Client: Which surface does this nanobody cover on its target, aminodeoxychorismate/anthranilate synthase component II from Microbacterium?

Target: MTKGHARRRRVLLVDNYDSYTGNLLQLIWGATGDAPDLVENDRVDLDALGDYTHIVLSPGPGTPYRAADVGLGIEVLRRTTAPVLGVCFGFQTMAVALGGRIVSAPHPAHGRVDEVSHGPSGLFDGVPERFDAVRYHSLVLGEPVPEGLRVTARSGDGLVMAGEIPERGWYGVQFHPESVATEHGARLVENFLATTDGDGRRRP

Starting nanobody: QVQLVESGGGLVQAGGSLRLSCAASGFYIEGSIMAWYRQAPGKEREWVAAIKTSTGETKYADSVKGRFTISRDNAKNTVYLQMNSLKPEDTAVYYCYVYGPTRYWGQGTQVTVSA

In silico complex, binder last:
């Protein structure tokens, strides 16, 4: 089967030292049938990135502006051609990699369930336009967002909750799809994992 | 008609052991990823351990490695969590979870570890 790699998904989960990385690992394992390679952000083998069909950047503490917090995350983004999903801190890392700003949220969220509204995106295929999501963040993307990033979801108070960079095959969410209280989190991860070879768009 | 029924919870002293069971009905567990989660009061539900039932491959959260063992018995359609060297911070409701034809949660069983 000459395209066998398109049906085999090998996922790198870059761990930004998140307390709940296991929840995200479980979603990926469930969706693909194969556990992702879980690697701390400072131990990633940059020369091996081509071995992966998908990359996921986890949540984490701190800020992408600090080298100790982001580890090799920006280098991963610069070097990979695989689709990337950035979750919370991981999404913020994408913004910083594109020259965007990360700012304080007006009202920090500590596991709060909020309604998120999304627009058209392959990431949200089969997800209702409004859904509840868990937010765990004191930082958020500043606006205007960097060139190339398309905002695909917002909270009720107008904060950027998701975006994508189609040229790169990057998808980002500020909320936590791996949290049990996030509606449709498994669907969102499944939609991301259905993308292939730099195609940032899925058809239904 | 998928059901996951947890049992084996209870009160135990720190340093003690418990074995949780998760009996599945309405589907065969073989071919699924089965997991245990736990939720302490005021905290988010967190993943504890999982097993790929076809191969027996397991993974564990760092907080339980070396103390907890997940296993399965495909013939009994049941998954287990052996919990040894229990600590007060292991106190939680423990949930069985399946990522299979549908994603489904059990009702939970309470584990309380006293000092």
């Amino acid at each position: 089967m000459t395209k066998g790699h398109a049906r085999r998904r090998r996922v790198l989960l870059v761990d930004n030292y998140d307390s709940y990385t296991g929840n995200l690992l479980q979603l990926i394992w469930g969706a693909t049938g194969d556990a992702p390679d879980l690697v701390e952000n400072d131990r990633v083998d940059l020369d091996a990135l081509g071995d992966y069909t998908h990359i996921v950047l986890s949540p984490g503490p701190g800020t992408p502006y600090r080298a100790a917090d982001v580890g090799l995350g920006i280098e991963v983004l610069r070097r990979t051609t695989a689709p990337v999903l950035g979750v919370c801190f991981g999404f913020q890392t994408m913004a910083v990699a594109l020259g965007g700003r990360i700012v304080s949220a007006p009202h920090p969220a500590h596991g709060r369930v909020d309604e998120v509204s999304h627009g058209p995106s392959g990431l949200f295929d089969g997800v209702p336009e409004r859904f509840d999501a868990v937010r765990y963040h004191s930082l958020v993307l500043g606006e205007p967002v960097p060139e190339g990033l398309r905002v695909t979801a917002r909270s009720g108070d107008g904060l950027v909750m998701a975006g994508e960079i189609p040229e790169r095959g990057w998808y980002g969410v500020q909320f936590h799809p791996e949290s049990v209280a996030t509606e449709h989190g498994a669907r969102l991860v499944e939609n991301f994992l259905a993308t292939t070879d730099g195609d940032g768009r899925r058809r239904p | 008609q998928v059901q996951l029924v947890e049992s084996g919870g209870g009160l135990v002293q720190a340093g003690g052991s418990l074995r949780l069971s998760c009996a599945a009905s309405g589907f065969y567990i073989e071919g699924s990823i089965m997991a245990w989660y736990r939720q302490a009061p005021g905290k988010e539900r967190e993943w504890v351990a999982a097993i790929k039932t076809s191969t027996g491959e397991t993974k564990y959260a760092d907080s339980v490695k070396g103390r907890f063992t997940i296993s399965r018995d495909n013939a009994k359609n049941t998954v287990y969590l052996q919990m040894n060297s229990l600590k007060p911070e292991d106190t939680a409701v423990y949930y069985c979870y399946v990522y299979g034809p549908t994603r489904y949660w059990g009702q939970g069983t309470q584990v309380t570890v006293s000092a």

Consultant: It lies across the target helix bearing N23, Q26 and W29, reaching the adjoining loops and a second patch around V180 and A186. Numbering is sequential along each chain, with no antibody scheme. All structures and binding outcomes here are computed predictions, not measurements.

Client: The binder's I33, in CDR1, rests against target W29. What does I33Y do?

Consultant: The modelled interaction gets much weaker, and the variant has no reliable pose. A tyrosine ring may be too bulky for the space beside the tryptophan.

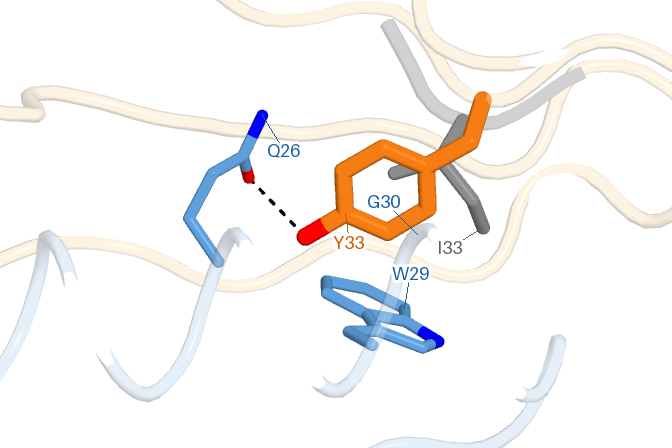
I33Y near target Q26, W29 and G30, with the old side chain gray, the new one orange and target residues blue. Here and below, any dashes link polar atoms that lie close in one sampled model; a bond that most other predictions lack is treated as absent in the text.

Client: And I33R, replacing that same contact with W29?

Consultant: Predicted binding is again sharply reduced, with no dependable placement. Arginine can stack on tryptophan, but both replacements are longer and more polar than isoleucine, suggesting that this spot suits a compact hydrophobic side chain.

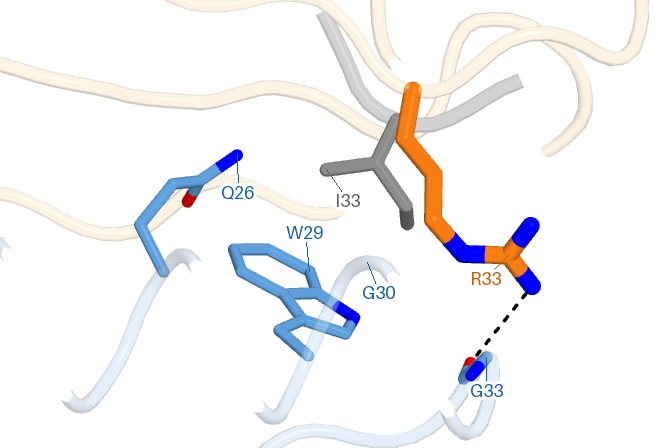
I33R beside target Q26, W29, G30 and G33.

Client: Binder A50, in CDR2, also touches W29. How does A50Q fare?

Consultant: It comes out far behind in the prediction, without a convincing pose. Alanine's methyl group probably fills a gap too tight for glutamine.

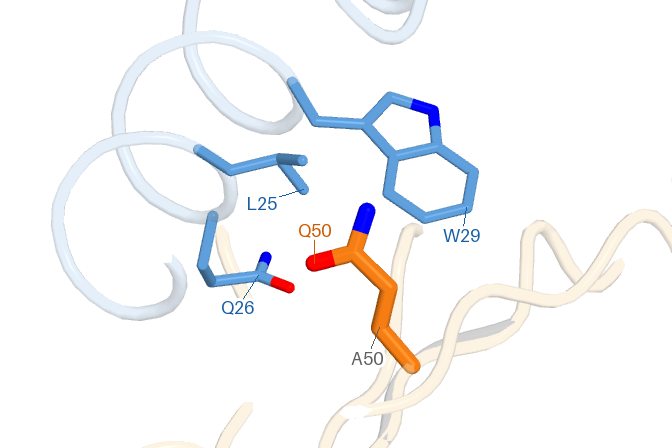
A50Q laid onto the earlier pose, with target L25, Q26 and W29.

Client: What about A35T, A50V and R103K together? Binder A35 grazes target Q26, A50 meets W29, and R103 lies against A186 while forming a salt bridge with E190.

Consultant: The modelled interface deteriorates badly, and no trustworthy pose emerges. Branched side chains could crowd the helix, and lysine may not reproduce arginine's contacts, but the effects cannot be separated.

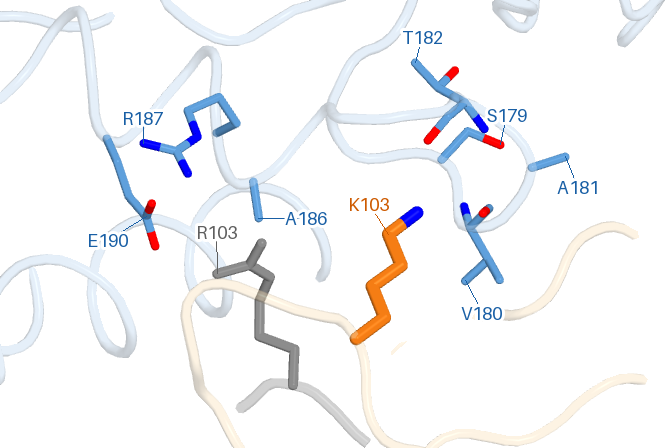
R103K laid onto the earlier pose, with target S179, V180, A181, T182, A186, R187 and E190.

Client: Take K52H, E57S and T58W in CDR2. K52 and E57 lie against target W29, which T58 only brushes. K52 also hydrogen-bonds to the G33 backbone and forms a salt bridge with D34.

Consultant: Together they are expected to hurt greatly, and the binder's placement becomes uncertain. Shortening two side chains may uncover W29 and cost lysine's polar contacts, though the added tryptophan could also be responsible.

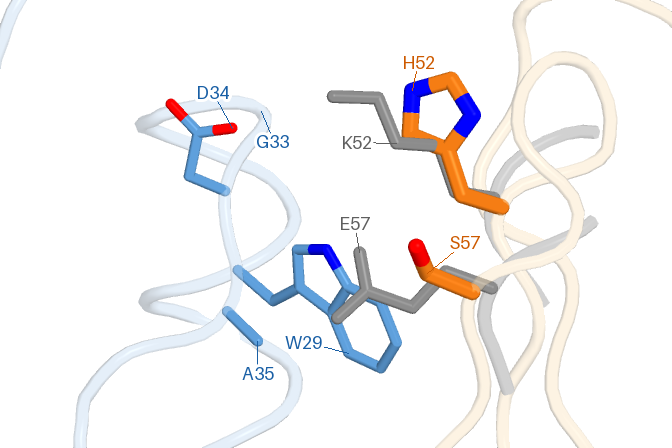
K52H and E57S near target W29, G33, D34 and A35.

Client: Binder Y97, at the base of CDR3, makes only slight contact with target Q26. What happens with Y97K?

Consultant: Predicted binding falls steeply, leaving no credible pose. So light a contact hardly explains that. The ring may support the binder's own surface, where a flexible, charged lysine would fit poorly.

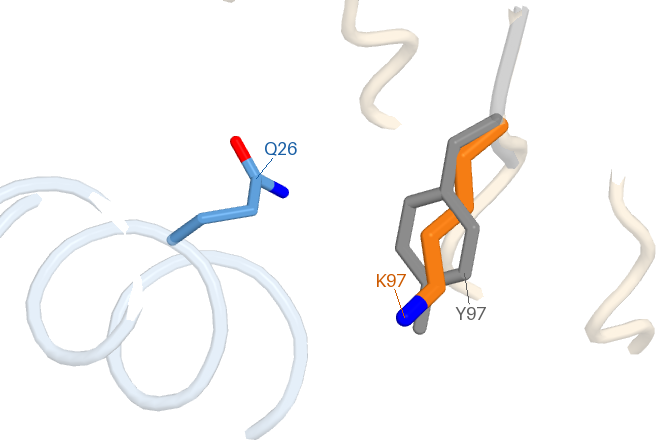
Y97K laid onto the earlier pose, with target Q26.

Client: Binder K59 reaches W29 and the target's A35. What is the effect of K59N?

Consultant: This variant comes out behind in the prediction. Asparagine keeps the W29 contact but loses target A35, so lysine's reach is probably useful. The starting design remains the running best.

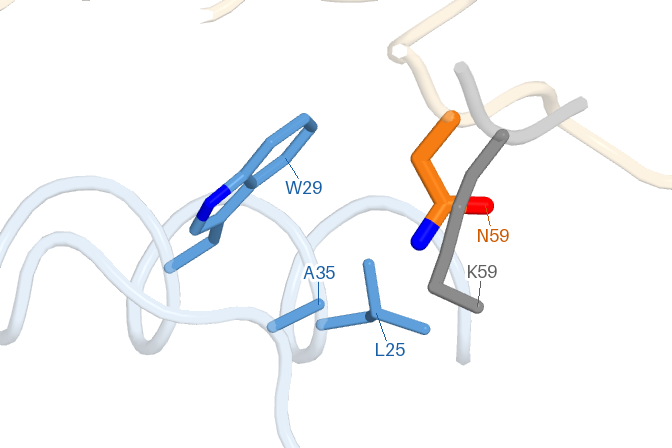
K59N with target L25, W29 and A35.

Client: Binder Y28, S54 and G100 have no lasting contact with the target. What comes of Y28S, S54D and G100S?

Consultant: The modelled interaction gets much stronger, and all three carry forward into a new running best. None of the new residues touches the target consistently, although binder I33 gains contact with target G33. The loops may settle differently, but the contacts do not explain the size of the gain, and no single substitution can be credited.

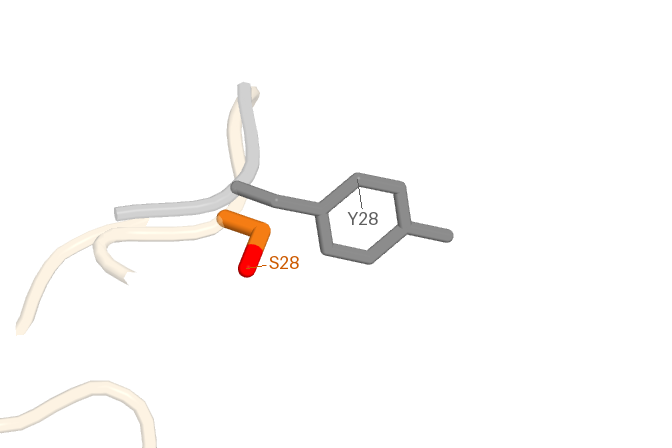
Y28S, with no target residue close enough to be drawn.

Client: On that design, consider I51R, K59D and R103K. Binder I51 skims target W29, K59 rests on it, and R103 contacts A186 and pairs with E190.

Consultant: The modelled interface deteriorates severely, with no well-defined pose. Position 51 usually faces a nanobody's core, where arginine would be disruptive, and aspartate lacks lysine's reach. R103K again has company, so its own effect is unknown.

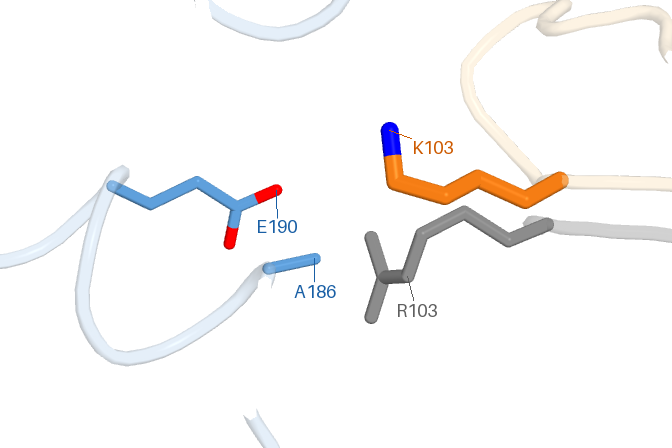
R103K laid onto the earlier pose, with target A186 and E190.

Client: Binder Y99, in CDR3, sits against target G30, A31 and A186 and hydrogen-bonds to E190. How about Y99T?

Consultant: Predicted binding is improved, and this becomes the running best. Threonine only grazes Q26 and G30, and binder I33 loses its contact with G33. The gain comes despite losing a hydrogen bond, perhaps because a small side chain lets the binder sit more comfortably against the helix.

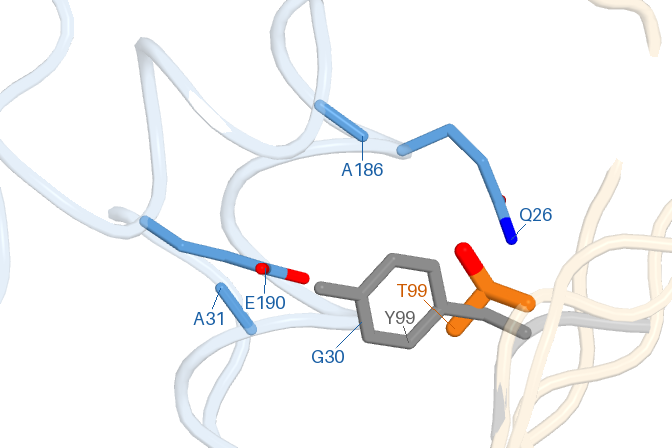
Y99T among target Q26, G30, A31, A186 and E190.

Client: What do S28T, S32A and T99L do? Binder S28 and S32 lack steady target contacts, while T99 lightly touches Q26 and G30.

Consultant: They come out far behind the running best in the prediction. Positions 28 and 32 still make no steady contact. Leucine settles against Q26, while binder Y97 loses Q26 and K52 loses W29. A K52 salt bridge to D34 and a K59 contact with target A35 do not compensate. Leucine may displace Y97, but the CDR1 substitutions could also matter.

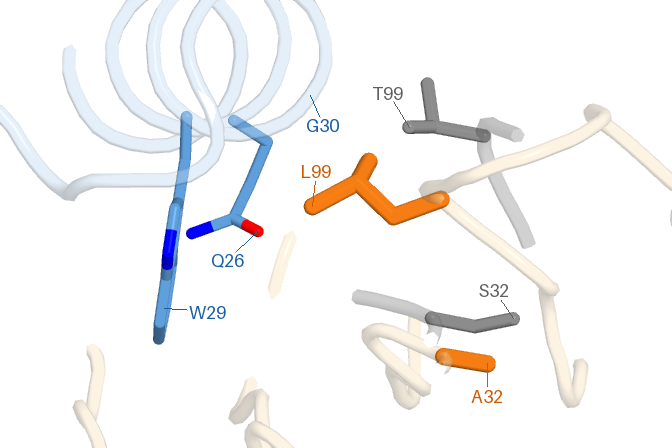
T99L and S32A near target Q26, W29 and G30.

Client: And I33M, E57F and Y97F? Binder I33 and E57 both touch target W29, and Y97 now rests against Q26.

Consultant: The modelled interaction gets far weaker. M33 touches W29 and G30, and F57 retains W29, but the binder shifts, F97 has no steady target contact, and R103 leaves A186. Extra hydrophobic surface around W29 apparently cannot offset the changes, though no one substitution can be blamed.

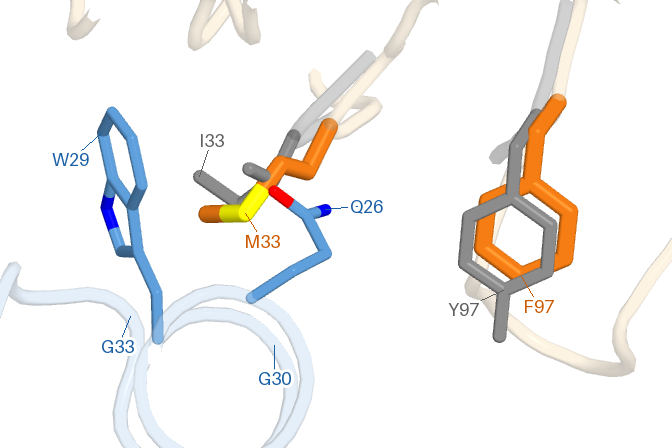
I33M and Y97F with target Q26, W29, G30 and G33.

Client: What if Y97, lying against Q26, changes alone through Y97I?

Consultant: That is expected to hurt substantially. Isoleucine loses Q26, while binder K52 leaves W29 and R103 leaves A186. Binder I33 gains G33, binder A35 gains Q26, K52 pairs with D34, and binder D62 moves away from the like-charged target E40, all without rescuing it. Given the lysine and phenylalanine variants too, tyrosine's ring and hydroxyl may both matter.

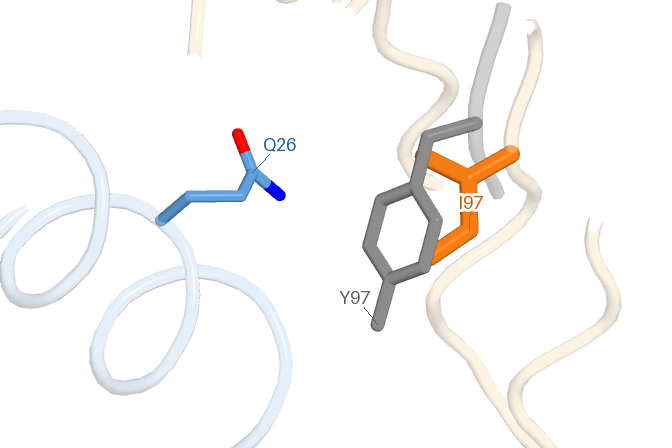
Y97I beside target Q26.

Client: Consider K52M, E57K and R103S. Binder K52 touches W29 and hydrogen-bonds to the G33 backbone, E57 touches W29, and R103 lies against A186.

Consultant: Predicted binding is greatly reduced, and the pose cannot be trusted. Methionine cannot donate lysine's hydrogen bond, K57 puts positive charge beside binder K59, and serine probably falls short of A186. Any of these could contribute.

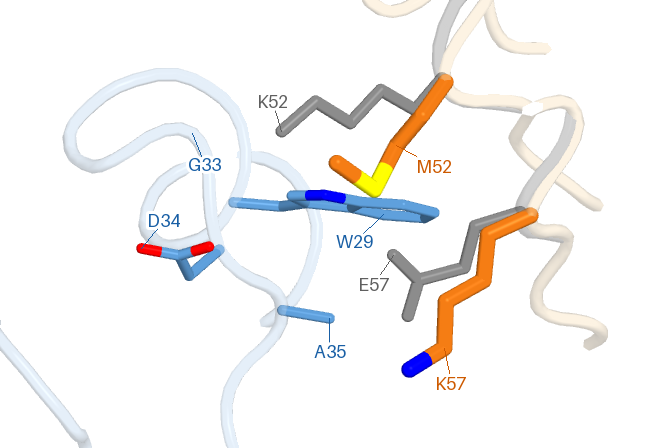
K52M and E57K laid onto the earlier pose, with target W29, G33, D34 and A35.

Client: The binder's A35 just brushes target Q26. What does A35V bring?

Consultant: The modelled interface deteriorates markedly. Valine makes fuller contact with Q26, but binder Y97 loses Q26 and K52 loses W29. Meanwhile K52 pairs with D34, K59 reaches target A35, and D62 moves away from E40. The added bulk probably unseats the neighbours, which would also fit the earlier variant containing threonine here.

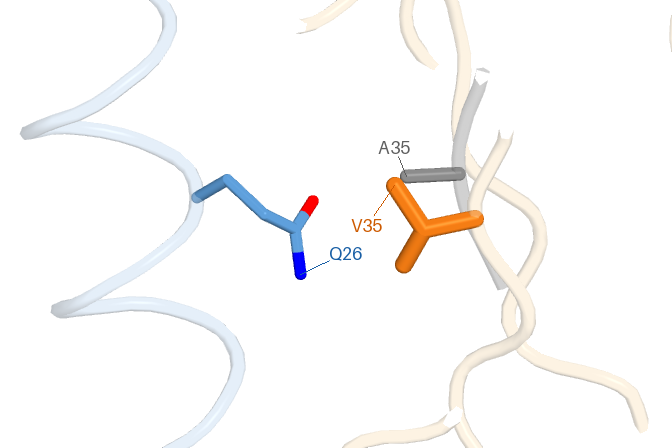
A35V beside target Q26.

Client: Which design is best overall?

Consultant: The one carrying Y28S, S54D, Y99T and G100S. It has a confidently modelled interface and comes out far ahead of the start in the prediction.

Final nanobody: QVQLVESGGGLVQAGGSLRLSCAASGFSIEGSIMAWYRQAPGKEREWVAAIKTDTGETKYADSVKGRFTISRDNAKNTVYLQMNSLKPEDTAVYYCYVTSPTRYWGQGTQVTVSA

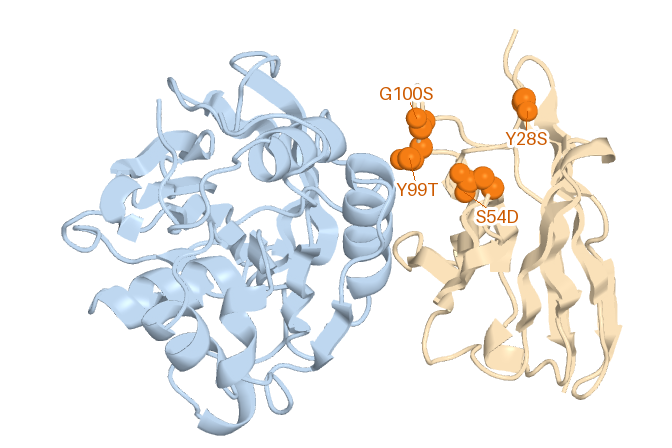
The final complex, with the target pale blue, the binder pale orange and side chains that differ from the start as orange spheres.

Client: So what does this target want from a binder?

Consultant: The predictions favor a close fit around target W29, with compact hydrophobic I33 and small A50 alongside the long side chains of K52, E57 and K59. K52 also hydrogen-bonds to the target's G33 backbone. Near target Q26, they favor tyrosine at binder position 97, alanine at 35 and small, polar threonine at 99. S28, D54 and S100 are favored as a set.

The binder's framework carries much of the remaining interface, although no variant tests those contacts. Aromatic Y37 and W47 cover Q26, the R45 and W47 backbones hydrogen-bond to N23, E44 hydrogen-bonds to Y20, Y136 and S179, and R45 and W105 meet V180. From CDR3, R103 reaches target A186.

The predictions argue against enlarging binder positions 33, 35 or 50, shortening K59 or replacing Y97. Added contacts and salt bridges are no guarantee of better predicted binding, especially when they come at the expense of the fit around Q26 and W29.